A binder for this site on PqqD, the pyrroloquinoline quinone biosynthesis peptide chaperone from Gammaproteobacteria, faces a mixed chemical problem. An exposed strand offers backbone hydrogen bonds, while the side chains around it range from greasy groups that prefer burial to charged ones that are comfortable in water.

Target sequence: MNVELISSSAVPKFERGVRLKHDRVRERHVVLGPEMLIELNQTGTAIMSEIDGQSNLSEIVHRLAERFEVNPQDINQDVSEFCTTMVMRRVLHT

Starting design, an 86-residue minibinder: NLPPDERVRVFEDPRNADGYWVEVPRELARRMLEAAGEGAEEKIAEFNLSLLDEVKAAGLSEVIYPALEFGRMFLEWLAEYRAAHQ

A model of the two together, with the target as the first chain:
């Protein structure tokens, strides 16, 4: 089954029981849920920190691009693929 | 080769270099939550993070645990956790 990339107008949201947490011992952010733990690298942390259940993917990409001083088109594919993976793994839903 | 519902998979996500996952089958996750009781989410998270530290220290990109073995490991860890926090 092919999984289509999520639309730029989709609004990603954490699944029920899934949250972002800062692990101070390891100085890393993790995503916690009943069936998974994900240790995020710096890029994953930045993307997941923008997931507020209100912003669509286009808005998230633009905020990240501004924050990191890059062109939104240079990161759009990577952010979309990341979020799509998180939807496939039932971390996020749209 | 264990089916997904009979194994825990600890692995590096190749799309997110340095991103590591611990995937736990639904039924095992449910049983771990029941066993851990109060503060279960925090206890399970700490167990999983400690395990992930060991996998990373060993330089491994993937480790597969039979679900029964993983469950036993958690129960042993949980018993030690409770003894230390009495």
């Amino acid at each position: 089954m092919n999984v289509e990339l999520i639309s730029s107008s989709a609004v990603p949201k954490f699944e029920r029981g899934v949250r972002l947490k800062h692990d101070r011992v390891r100085e890393r952010h993790v995503v916690l849920g009943p069936e998974m733990l994900i240790e995020l690298n710096q890029t994953g942390t930045a993307i997941m920190s923008e997931i507020d259940g209100q912003s669509n993917l286009s808005e998230i990409v633009h905020r990240l691009a501004e924050r990191f001083e890059v062109n939104p088109q240079d990161i759009n594919q990577d952010v979309s693929e990341f979020c799509t993976t998180m939807v496939m793994r039932r971390v996020l839903h749209t | 080769n264990l089916p997904p519902d009979e194994r825990v998979r600890v692995f590096e996500d190749p799309r997110n270099a340095d991103g590591y996952w611990v995937e736990v089958p639904r039924e095992l996750a449910r049983r771990m939550l029941e066993a851990a009781g109060e503060g279960a989410e925090e206890k399970i998270a700490e167990f999983n993070l400690s395990l992930l530290d060991e996998v990373k220290a060993a330089g491994l990109s993937e480790v597969i645990y039979p679900a029964l073995e993983f469950g036993r490991m958690f129960l042993e860890w949980l018993a030690e956790y409770r003894a230390a926090h009495q």

All structures and binding effects described here are predicted by computation, and none has been measured in a laboratory. At the start, the binder's second strand pairs with the target's backbone at L37 and E39, and its second helix lies across the target's sheet. Each step makes one or more mutations in the best design so far.

## Step 1: Y20W

Binder Y20, on the second strand, shares a backbone hydrogen bond with target E39. What does the larger ring of Y20W do?

Prediction: Predicted affinity increases, and Y20W is carried forward. The backbone bond remains, binder V22 now rests against target L37, and binder D53 comes near the like-charged target E39. Tryptophan may settle the neighbouring strand, but its own contacts do not explain the gain.

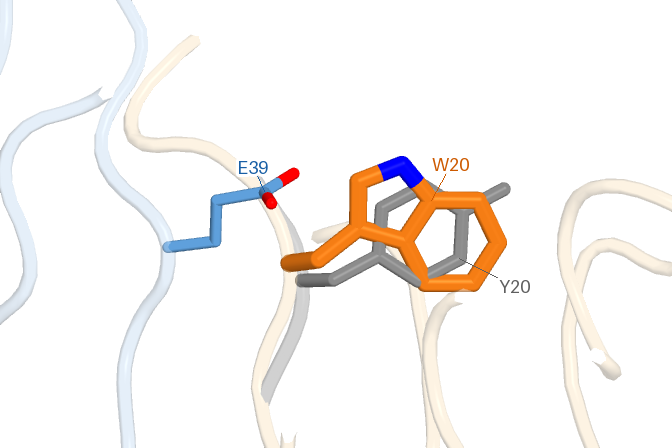
Y20W beside target E39, with the old side chain gray, the new one orange and target residues blue. In every panel, a dashed line is a polar contact in that particular model; the text counts only contacts that most of the models share.

## Step 2: N16D

In the best design so far, binder loop residue N16 hydrogen-bonds to target T85. How does N16D, similar in shape but negative, compare?

Prediction: Predicted affinity holds steady, so N16 stays. The aspartate makes a backbone hydrogen bond to target N41, and binder E41 meets target L32. One polar contact seems to substitute for another.

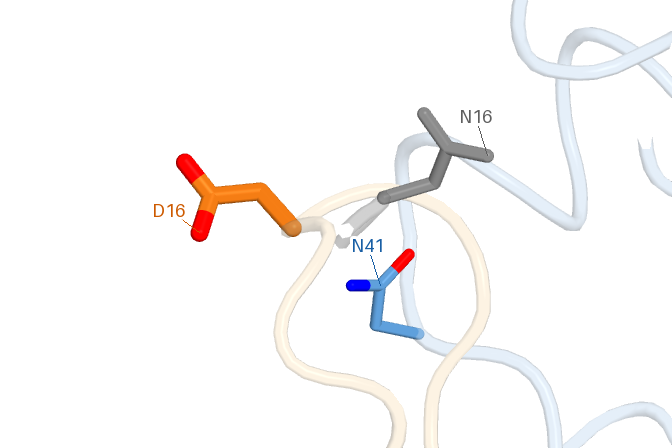
N16D near target N41, with the old binder laid onto the new pose.

## Step 3: D53E

Binder D53, on the second helix, forms a salt bridge with target R26 but lies near the negative target E39. What happens when D53E lengthens it by one carbon?

Prediction: There is little change in predicted affinity, and D53 is retained. Glutamate only grazes target R26, suggesting that this salt bridge adds little overall.

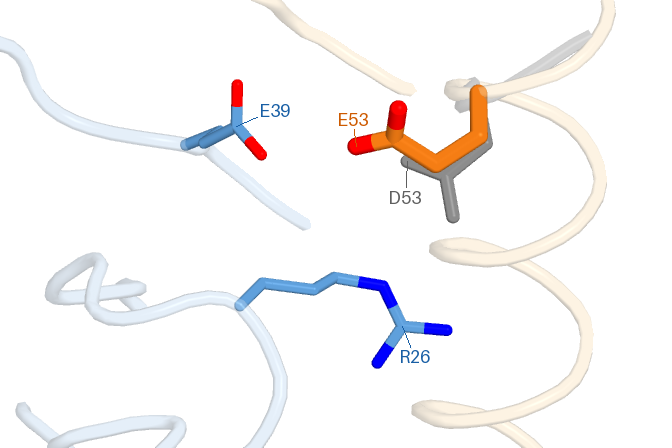
D53E with target R26 and E39.

## Step 4: L49M+K56A

On the same helix, binder L49 lies against target R26 and L37, while binder K56 pairs with target E39 near the positive target R28. What follows from L49M+K56A?

Prediction: Predicted affinity decreases sharply, and neither mutation is kept. No reliable bound arrangement emerges, so new contacts cannot be read. Flexible methionine may fit less well than branched leucine, and alanine removes a charge and most of a side chain, but this step cannot separate the two.

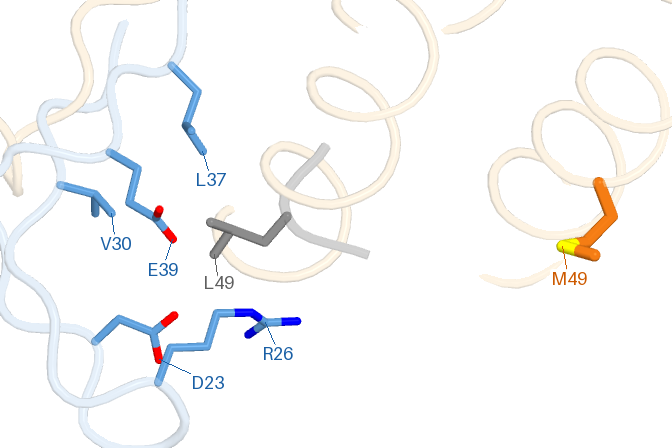
L49M among target D23, R26, V30, L37 and E39, with the variant laid onto the earlier design's pose.

## Step 5: L33R+L52I

Binder L33, on the first helix, hardly reaches target P34, and binder L52, on the second, leans on target E39. How does L33R+L52I fare?

Prediction: The pair increases predicted affinity, and both mutations are kept. Binder R33 hydrogen-bonds to the backbone of target P34, while binder I52 still meets target E39. Other contacts shift: binder E41 gains target L32, for example, and binder V22 loses its packing against target L37. Arginine's long reach to a backbone oxygen is a plausible cause, although the gain here belongs to the pair.

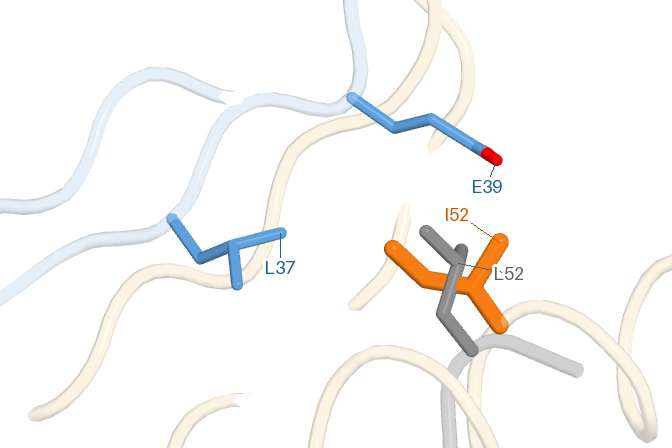
L52I beside target L37 and E39.

## Step 6: I52V

Binder I52 now sits against target E39. Does trimming a carbon with I52V matter?

Prediction: Predicted affinity is about the same, and I52 stays. Valine only brushes target E39. Binder F11 and V22 gain packing, while binder W21 loses target M36 and binder E42 loses a salt bridge to target K21. These shifts may offset one another.

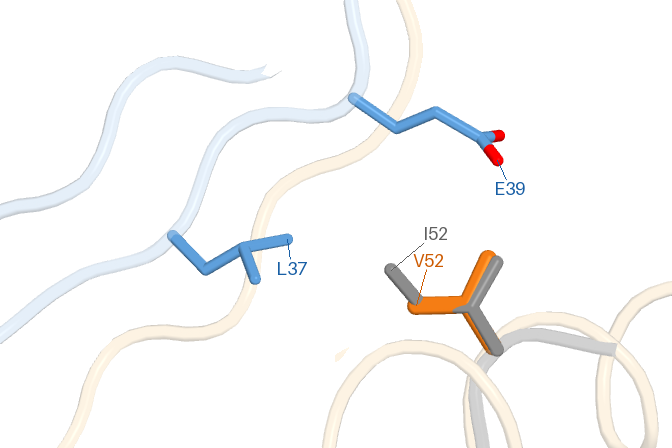
I52V with target L37 and E39.

## Step 7: G19I

Binder G19, on the second strand, has only faint contact with target E39 and N41. What comes of giving it a side chain through G19I?

Prediction: An increase in predicted affinity makes this the best design so far. Isoleucine nestles against target L40, N41 and F82. Next door, binder D18 leaves target M86 and forms a salt bridge and a backbone hydrogen bond with target R28. Isoleucine probably covers hydrophobic surface that glycine leaves open, and its branching near the backbone suits a strand.

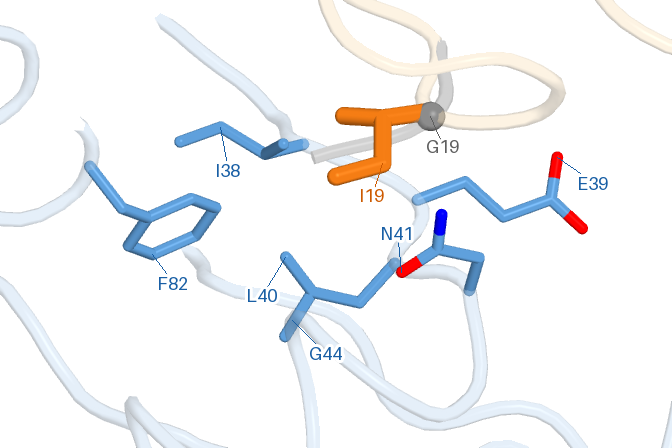
G19I among target I38, E39, L40, N41, G44 and F82.

## Step 8: E46S

Binder E46, on the second helix, pairs with target R26 close to the like-charged target D23. What is the effect of the small, neutral side chain of E46S?

Prediction: Predicted affinity stays level, and E46 remains. Serine has no lasting target contact, and binder S50 loses its hydrogen bond to target R26. Removing an attraction together with a repulsion may leave the balance unchanged.

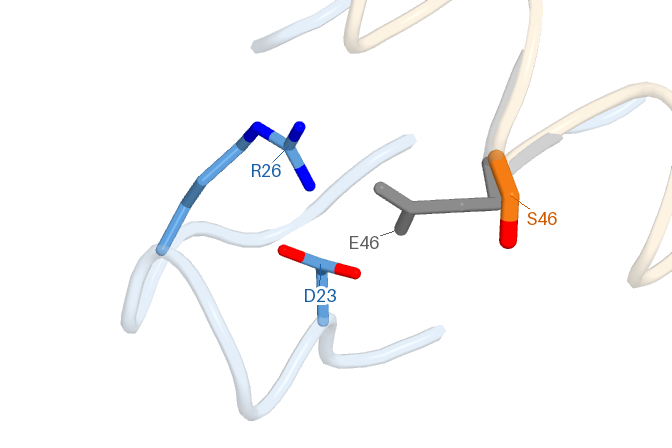
E46S near target D23 and R26.

## Step 9: R26Y

The binder's own R26, on its first helix, lies along target E35 and forms a salt bridge with it. How does an aromatic ring, R26Y, compare?

Prediction: The swap leaves predicted affinity much as it is and is not adopted. Tyrosine still lies against target E35 and makes a backbone hydrogen bond to it, so the charge pairing appears replaceable.

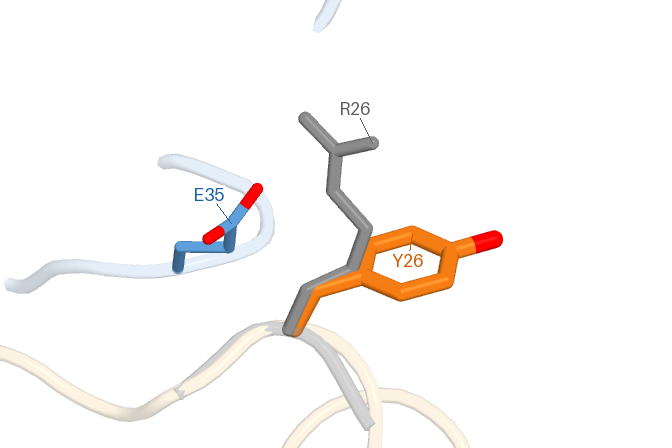
Binder R26Y beside target E35.

## Step 10: S50E+K56H

Binder S50, on the second helix, hydrogen-bonds to target R26, and binder K56 bridges to target E39 near target R28. What does S50E+K56H bring?

Prediction: Predicted affinity is essentially unchanged, and the pair is set aside. Glutamate scarcely meets target R26, and histidine finds no steady partner. Neither original contact looks essential, which casts suspicion on L49M in step 4 without isolating it.

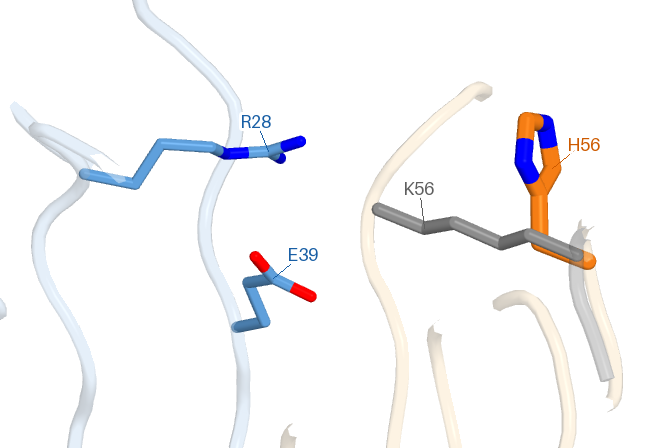
K56H with target R28 and E39.

## Step 11: I19V

Binder I19 touches target L40, N41 and F82. What happens when I19V shortens it?

Prediction: Predicted affinity hardly moves, and I19 stays. Valine keeps target L40 and N41 but no longer reaches F82. A branched hydrophobic side chain thus seems to matter more than contact with that ring.

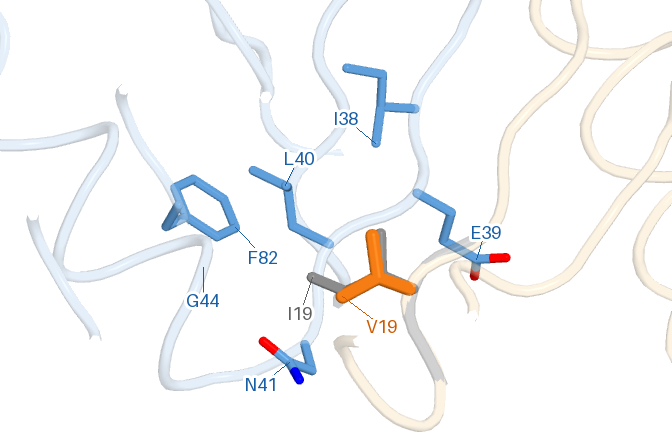
I19V among target I38, E39, L40, N41, G44 and F82.

## Step 12: I19R+E42Q

Binder I19 sits against target L40, N41 and F82, whereas binder E42, on the second helix, just skims target K21. How does I19R+E42Q perform?

Prediction: A large decrease in predicted affinity follows, and both mutations are dropped. The modelled complex is too uncertain to show contacts. A long, charged arginine on a largely hydrophobic patch is the likelier cause, though E42Q is not tested alone.

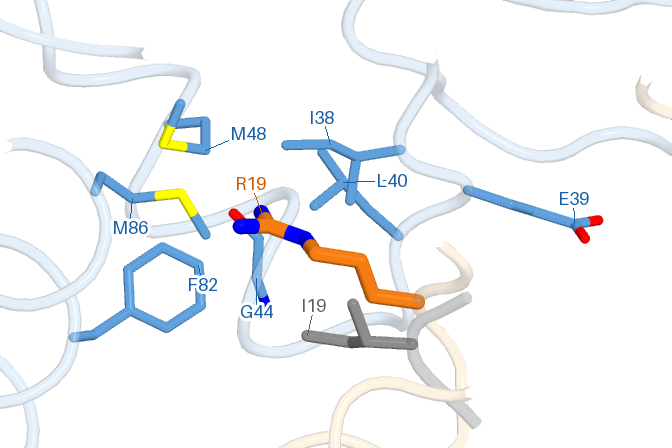
I19R near target I38, L40, M48, F82 and M86, with the variant laid onto the earlier design's pose.

## Step 13: E46H

Binder E46 still pairs with target R26 beside target D23. What does the ring introduced by E46H change?

Prediction: Predicted affinity shows no clear change, so E46 is retained. Like serine, histidine makes no persistent contact, and the bond from binder S50 to target R26 disappears. The position appears tolerant.

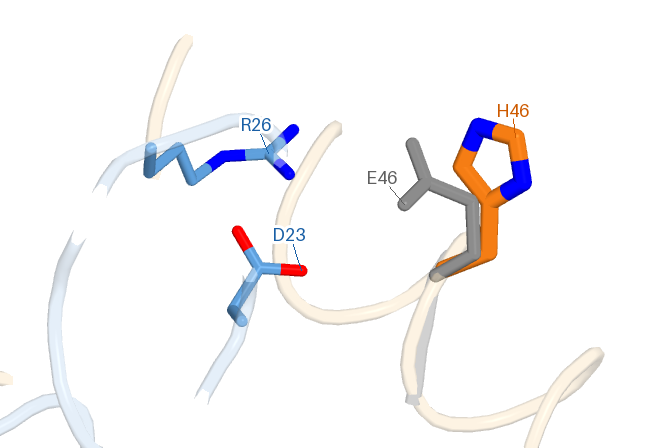
E46H near target D23 and R26.

## Step 14: S50E

Binder S50 hydrogen-bonds to target R26. What does S50E do on its own?

Prediction: Predicted affinity is again level, and S50 stays. Glutamate makes only glancing contact with target R26. Opposite charges need suitable geometry to form a salt bridge, and this position may not provide it.

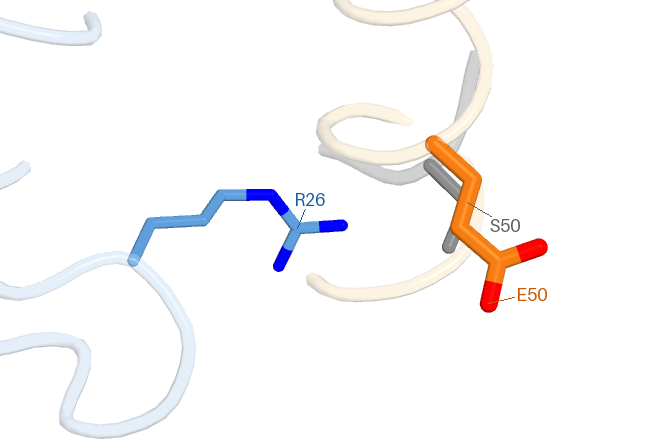
S50E beside target R26.

## Step 15: I52L

In the best design so far, binder I52 only brushes target L37 and E39. What happens when I52L restores the starting residue?

Prediction: The reversal has little effect on predicted affinity, and I52 remains. Leucine touches the same residues just as lightly, while binder D53 gains packing against target R26. This points to L33R as the likely source of the gain in step 5.

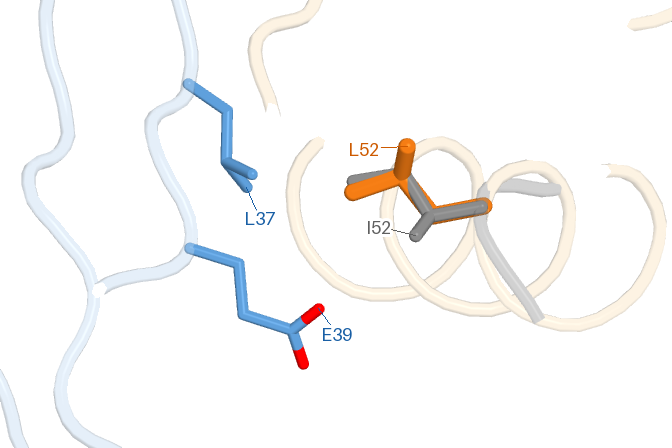
I52L with target L37 and E39.

## Step 16: K56R

Binder K56 is attracted to target E39 and lies near the like-charged target R28. How does K56R alter that balance?

Prediction: Predicted affinity is comparable, and K56 stays. Arginine reproduces both the salt bridge and the nearby repulsion, which probably explains the tie.

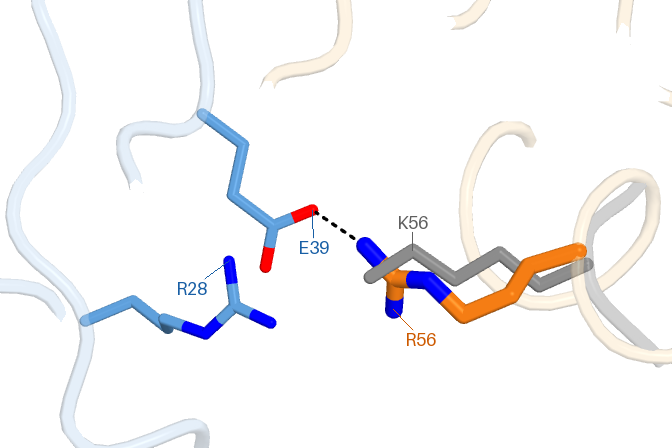
K56R with target R28 and E39.

## Step 17: E42P

Binder E42, early in the second helix, makes marginal contact with target K21. What does the rigid ring of E42P do?

Prediction: Predicted affinity holds, and the mutation is not taken up. Proline has no steady target contact. It often disrupts the middle of a helix, but may be tolerated here because it sits near the beginning.

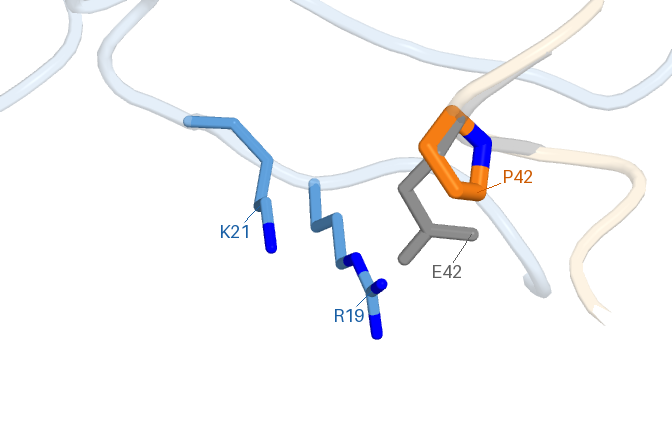
E42P near target R19 and K21.

## Step 18: I19K

Binder I19 rests on target L40, N41 and F82. What results from I19K alone?

Prediction: Predicted affinity decreases, so I19 is kept. Lysine lies against target I38 in place of those residues. Its flexible, charged side chain probably suits the patch poorly, in line with the arginine variant in step 12.

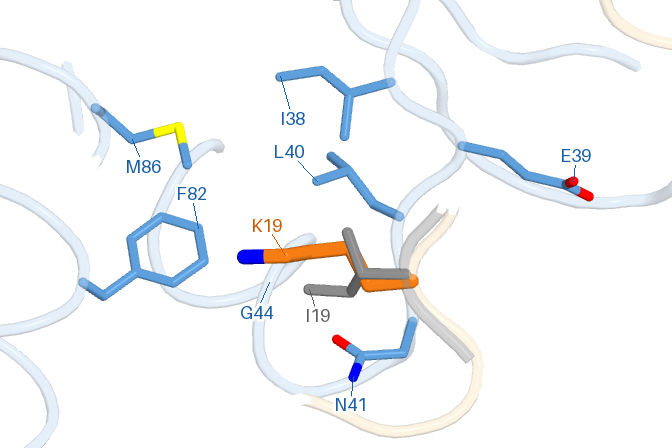
I19K among target I38, L40, N41, F82 and M86.

## The resulting design

The best design overall carries G19I+Y20W+L33R+L52I, and its predicted affinity is far higher than the start's, with a confidently modelled interface.

Final sequence: NLPPDERVRVFEDPRNADIWWVEVPRELARRMREAAGEGAEEKIAEFNLSLIDEVKAAGLSEVIYPALEFGRMFLEWLAEYRAAHQ

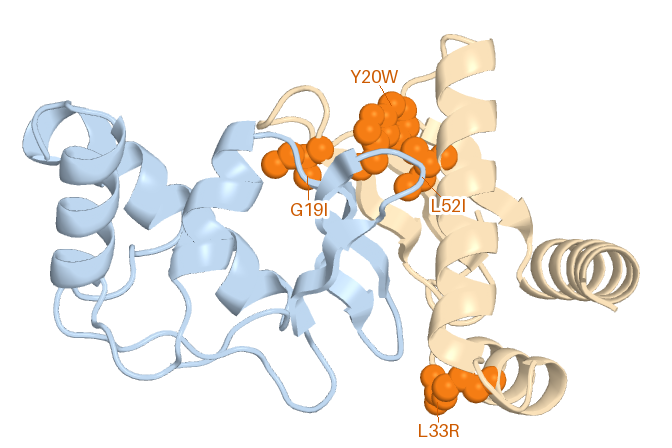
The whole final complex, with the target pale blue, the binder pale orange and side chains that differ from the start as orange spheres.

The predictions favor a binder whose residues 20, 22 and 24 pair with the backbone of target E39, L37 and E35, while binder W21 covers target I38, M86, R89 and V91. On that strand, they favor isoleucine or valine at binder position 19 and tryptophan over tyrosine at 20. Arginine at binder position 33, reaching the backbone of target P34, probably helps. Leucine is the prudent choice at 49, where it lies across target D23, R26, V30, L37 and E39.

Binder positions 16, 26, 42, 46, 50, 52, 53 and 56 each accept at least one substitution with little predicted effect, even where a salt bridge is lost. The predictions argue against combining L49M with K56A, and against leaving binder position 19 as glycine or filling it with a long, positively charged side chain.